# A minibinder against a Vibrio helix-turn-helix regulator

The starting design is a 67-residue minibinder that lays two helices against a helix-turn-helix transcriptional regulator from Vibrio.

Target sequence: MDQNLASTITESETAHFFGYSSSYFSKLFFRHFGRTFNAYVTHARIRQAKRLLAEQRQSKITHIAYCCGFNDVAYFSKVFKKKTGTTPAAYRQSY

Starting design: SLREEVPRLIPVVKRALGNVDRAKAAGSSERTIDQAESALDRATIALAKVVAALQEEERRERRRRNQ

On binder helix 1, Val6, Pro7 and Ile10 gather around target Phe18, with Ile10 also reaching target Phe17, and Leu17 meets target Phe33. On helix 2, Leu40, Thr44, Ile45 and Ala48 cover a target surface that includes Phe37, Tyr40, Val41 and Ala44. Binder Asp34 forms a salt bridge with target Arg51, and Asp41 with target Arg47 and Arg51. All structures and binding outcomes here are model predictions, and experiments could show something different.

## The margins of the interface

Round 1 puts leucine in place of Ala23, a helix 1 residue with no stable target contact. Against the target, the leucine form is predicted to perform better than the start, and it becomes the working design. Leu23 makes no lasting contact either, but binder Glu4, Val6 and Glu58 now meet target Phe18, Phe17 and Ser21, respectively. The benefit may be indirect.

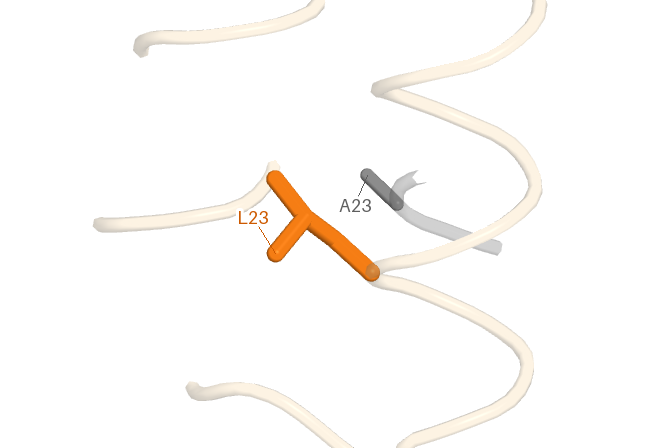
Leucine (orange) in place of Ala23 (gray), with no target residue near enough to appear in the blue used for the target. Each close-up shows one of several predicted models, with close polar atoms joined by dashes; the description keeps to bonds found in a majority of the models.

Round 2 tries serine in place of Glu58, which on helix 2 lies against target Ser21 and hydrogen-bonds to target Ser22, including its backbone. In predicted binding, the variant is impaired relative to the working design. Ser58 has no persistent partner, the pose shifts, and helix 1 loses contacts with target Phe17 and Phe18. Serine is probably too short to keep the hydrogen bonds.

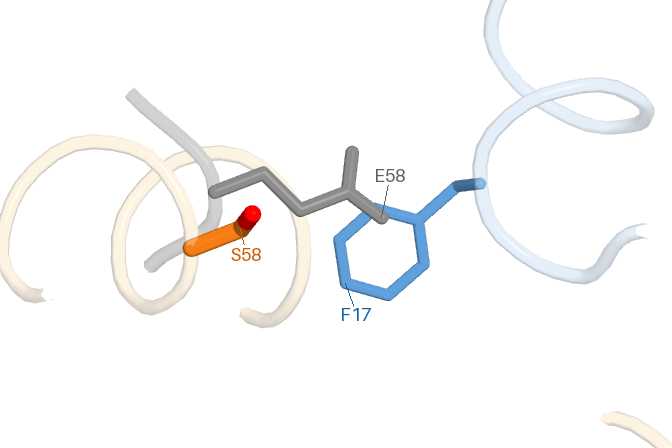
Serine in place of Glu58, with the old binder laid onto the new pose and target Phe17 drawn.

## Helix 2 beside target Tyr40 and Arg51

Round 3 places leucine in place of Ser38, which rests against target Arg51. For binding the target, this is expected to make the binder inferior to the working design. No reliable pose emerges, so it is only a guess that a larger, nonpolar group fits poorly beside the salt bridges.

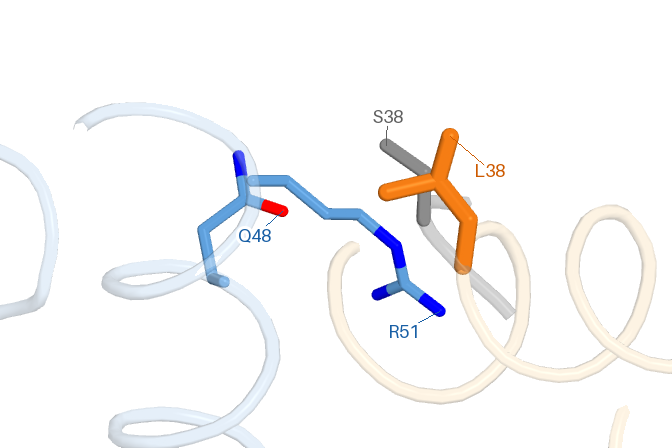
Leucine in place of Ser38, with target Gln48 and Arg51.

Round 4 introduces tyrosine in place of Leu40, which only grazes target Tyr40 and Arg47. Computationally, this binder compares unfavorably with the working design. The new ring contacts and hydrogen-bonds to target Tyr40, but binder Glu4 leaves target Phe18 and Pro7 leaves target Thr14. Accommodating the ring may cost more on helix 1 than it gains locally.

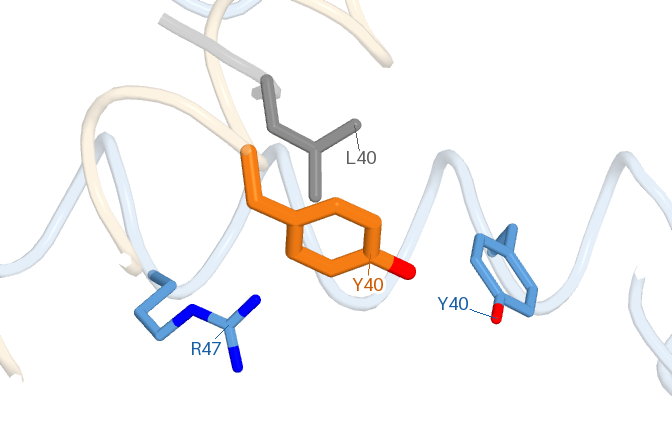
Tyrosine in place of binder Leu40, with target Tyr40 and Arg47.

## Helix 1 near the target's N-terminus

Round 5 tests leucine in place of Pro11, which has no consistent contact with the target. Following the mutation, predicted binding is enhanced, and Leu11 joins Leu23 in the working design. The leucine settles against target Glu11. Removing a proline, which lacks the amide hydrogen for helical hydrogen bonding, may also steady helix 1.

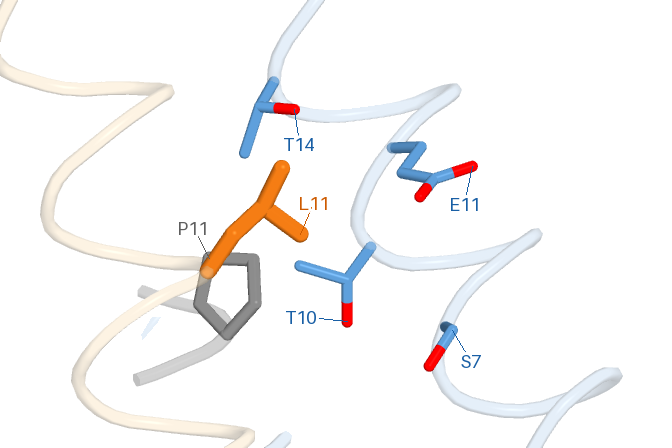
Leucine in place of Pro11, with target Ser7, Thr10, Glu11 and Thr14.

## Helix 2 over target Ser22, Phe25 and Phe37

Round 6 puts isoleucine in place of Leu47, which sits against target Phe25 and Phe37. The isoleucine form is predicted to perform worse against the target than the working design. It touches the same rings, but binder Arg3 loses its hydrogen bond to the backbone of target Tyr20. Branching nearer the backbone may alter how the binder seats.

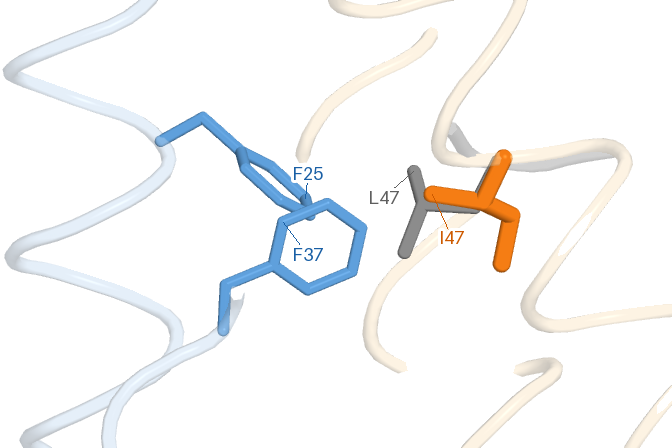
Isoleucine in place of Leu47, with the old binder laid onto the new pose beside target Phe25 and Phe37.

Round 7 has glutamate in place of Gln55, a residue in contact with target Ser22. Binding-wise, the modelled variant is impaired. Glu55 makes no settled contact, and the bond from binder Arg3 to target Tyr20 again disappears. Since the side chains are similar in size, the added charge or the lost amide is the likely cause.

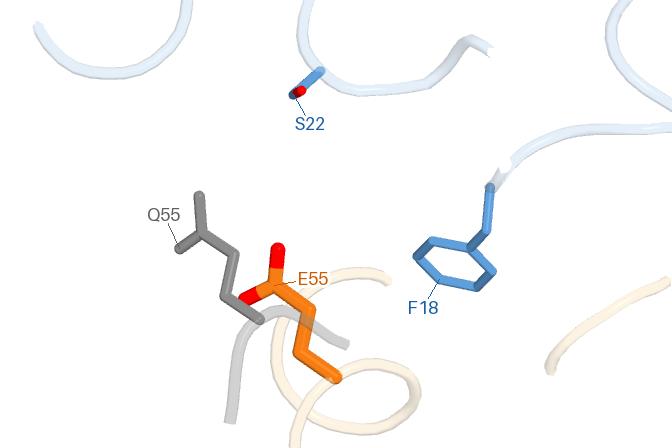
Glutamate in place of Gln55, with target Phe18 and Ser22.

Round 8 tries proline in place of Val51, which leans on target Phe25 and Phe37. This is expected to make the binder far inferior to the working design. The variant cannot be placed on the target with confidence. Proline probably distorts helix 2 just where it crosses the aromatic surface.

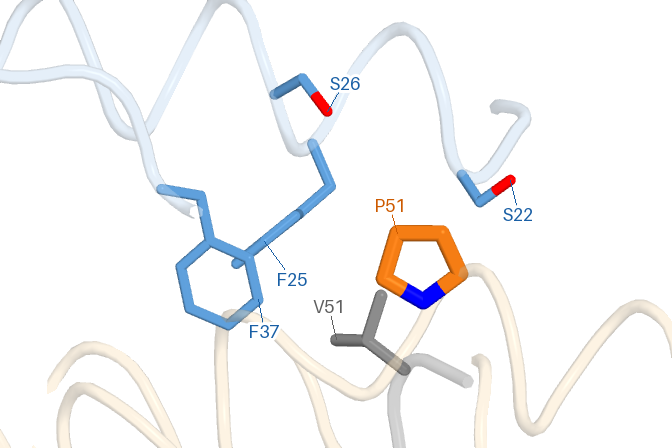
Proline in place of Val51, laid onto the earlier pose, with target Ser22, Phe25, Ser26 and Phe37.

Round 9 introduces valine in place of Ala48, which nestles against target Phe37 and Val41. Computationally, the valine binder compares very unfavorably with the working design. It yields no trustworthy pose, perhaps because the helices approach too closely here to admit a branched side chain.

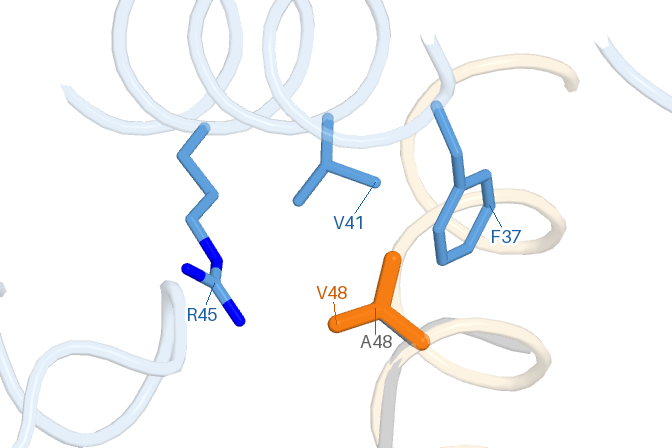
Valine in place of Ala48, laid onto the earlier pose, with target Phe37, Val41 and Arg45.

Round 10 tests serine in place of Ala48, at the same spot against target Phe37 and Val41. After this mutation, predicted binding is essentially unaltered, and the working design keeps alanine. Serine preserves those contacts. Together with the valine result, this suggests that small size matters more here than a strictly nonpolar character.

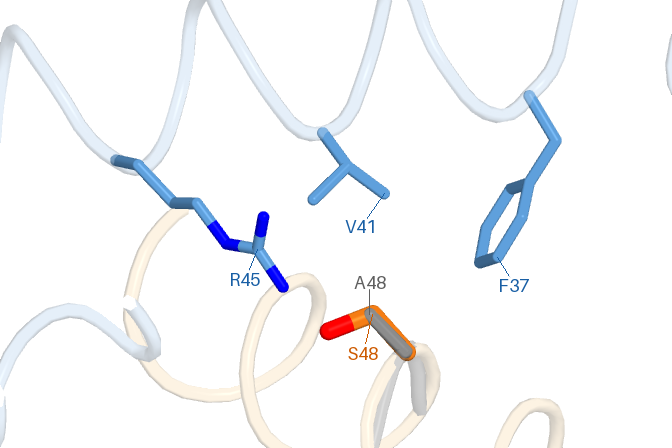
Serine in place of Ala48, with target Phe37, Val41 and Arg45.

## The target's aromatic cluster and neighboring loop

Round 11 puts phenylalanine in place of Ile10, which in the working design reaches from helix 1 to target Phe25. Against the target, the phenylalanine form is predicted to perform far better, and the mutation is carried forward. The ring lies among target Phe17, Phe25, Leu28, Phe29, His32 and Phe33. Binder Leu54 picks up target Tyr20, while Gln55 and Glu58 let go of target Ser22. Filling this largely aromatic pocket apparently outweighs those polar losses.

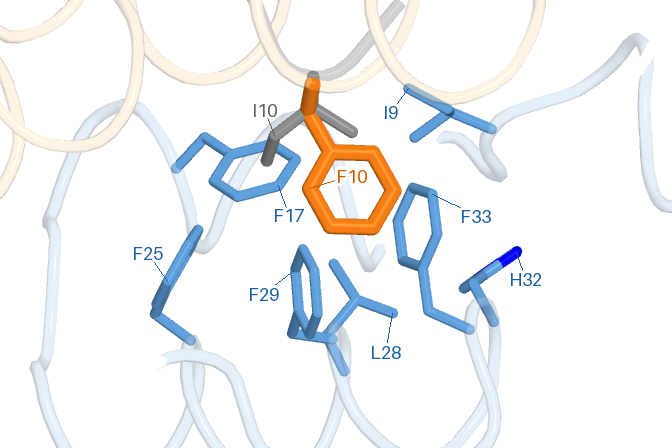
Phenylalanine in place of Ile10, with target Ile9, Phe17, Phe25, Leu28, Phe29, His32 and Phe33.

Round 12 tries serine in place of Leu54, the helix 2 residue now touching Tyr20 in a target loop. In predicted binding, the variant is about unchanged, so leucine stays. Ser54 has no regular contact, and binder Leu47 parts from target Phe25. The contact with target Tyr20 seems to contribute little.

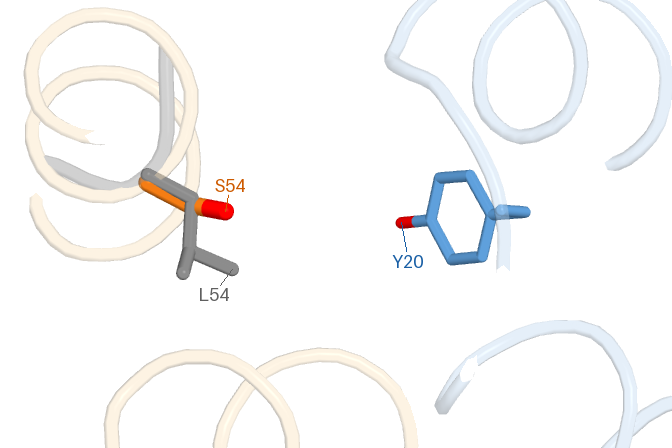
Serine in place of Leu54, with target Tyr20.

Round 13 has glutamine in place of Phe10, whose ring contacts target Phe17, Phe25, Leu28, Phe29, His32 and Phe33. This is expected to leave the binder far inferior to the working design. No dependable pose is found. A flexible polar amide is presumably a poor substitute for a ring in such hydrophobic surroundings.

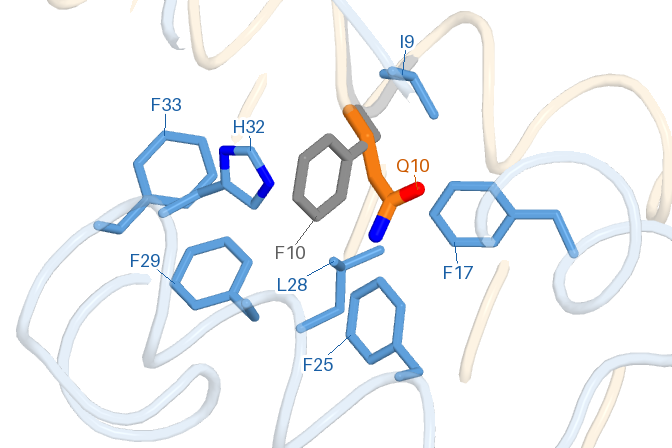
Glutamine in place of Phe10, laid onto the earlier pose, with target residues including Phe25, Phe29 and Phe33.

## Helix 2 along the target's basic patch

Round 14 introduces aspartate in place of Leu40, which still only brushes target Tyr40 and Arg47. Computationally, this binder compares favorably with the working design, and Asp40 is kept. It contacts and hydrogen-bonds to target Tyr40, while binder Pro7, Glu37 and Gln55 gain contacts with target Thr14, Arg47 and Ser22, respectively. Tyrosine at this position also hydrogen-bonds to target Tyr40, so aspartate's advantage may lie in its compactness and its negative charge near the arginines.

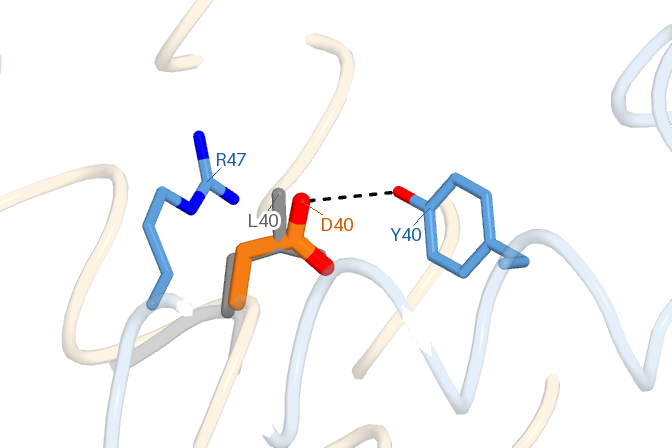
Aspartate in place of binder Leu40, with target Tyr40 and Arg47.

Round 15 tests serine in place of Asp41, which lies against target Ala44 and Arg47 and forms salt bridges with Arg47 and Arg51. Following the mutation, predicted binding is reduced. Serine retains the packing but not the charge pairing. Among other changes, binder Asp34 loses its salt bridge to target Arg51, and Ile45 trades target Cys68 for Ala44. The charge on Asp41 probably helps hold this stretch in position.

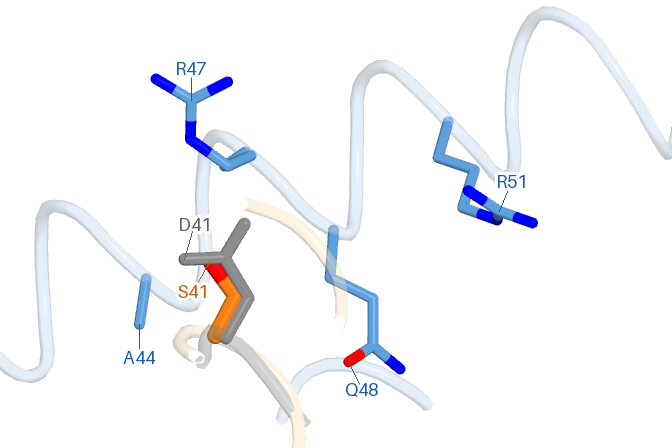
Serine in place of Asp41, with target Ala44, Arg47, Gln48 and Arg51.

## Helix 1 at the aromatic cluster

Round 16 puts alanine in place of Phe10, now in contact with target Phe25, Leu28, Phe29, His32 and Phe33. The alanine form is predicted to perform far worse than the working design. Its methyl group scarcely reaches target Phe25 and Phe33, which suggests that a nonpolar residue here also needs enough bulk to fill the pocket.

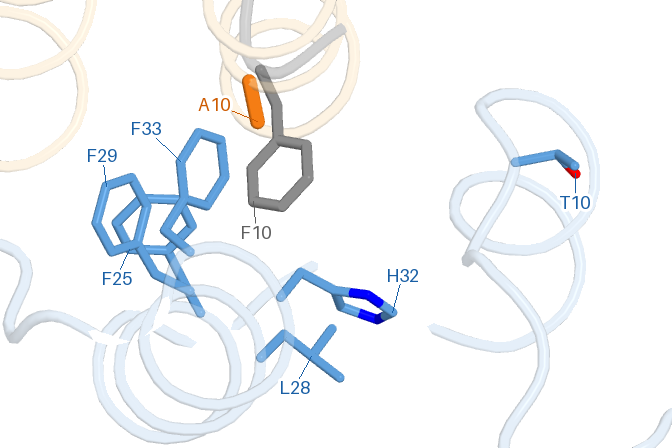
Alanine in place of Phe10, with target Thr10, Phe25, Leu28, Phe29, His32 and Phe33.

## The interface as a whole

The best design overall is the one from round 14, carrying Phe10, Leu11, Leu23 and Asp40. It is predicted to bind far better than the start, with a confidently modelled interface.

Final design: SLREEVPRLFLVVKRALGNVDRLKAAGSSERTIDQAESADDRATIALAKVVAALQEEERRERRRRNQ

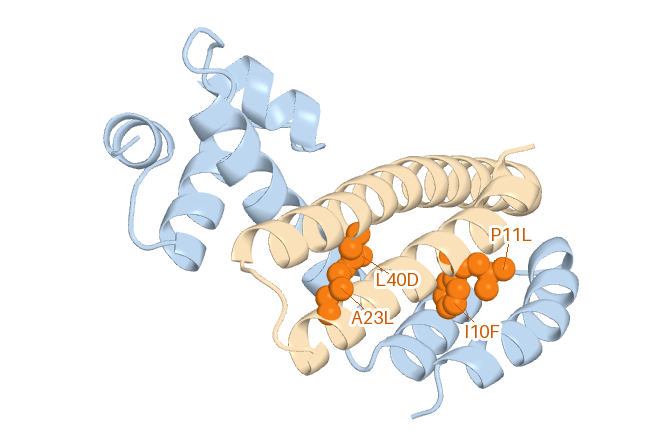
The final complex, with the target pale blue, the binder pale orange and side chains that differ from the start as orange spheres.

Above all, the predictions favor a large aromatic side chain at binder position 10, facing the target pocket of Phe25, Leu28, Phe29, His32 and Phe33. Phenylalanine does far better there than isoleucine, glutamine or alanine. Elsewhere on helix 1, leucine is preferred to proline at 11 and to alanine at 23, the latter without a direct contact to explain it.

On helix 2, the predictions favor leucine at 47 and valine at 51 over target Phe25 and Phe37, and a small residue, alanine or serine, at 48. They also favor an acidic face toward target Tyr40, Arg47 and Arg51: aspartate at binder positions 40 and 41, alongside Asp34 and Glu37, which form salt bridges in the model but are untested by mutation. Near target Ser22, binder Gln55 and Glu58 are preferred to the replacements tried, while position 54 tolerates serine.

The changes to avoid, on these predictions, are chiefly a small or polar residue at binder position 10, valine's extra bulk at 48 and proline at 51. Less severe losses come with leucine at 38, tyrosine at 40, isoleucine at 47, glutamate at 55, and serine for the acid at 41 or 58.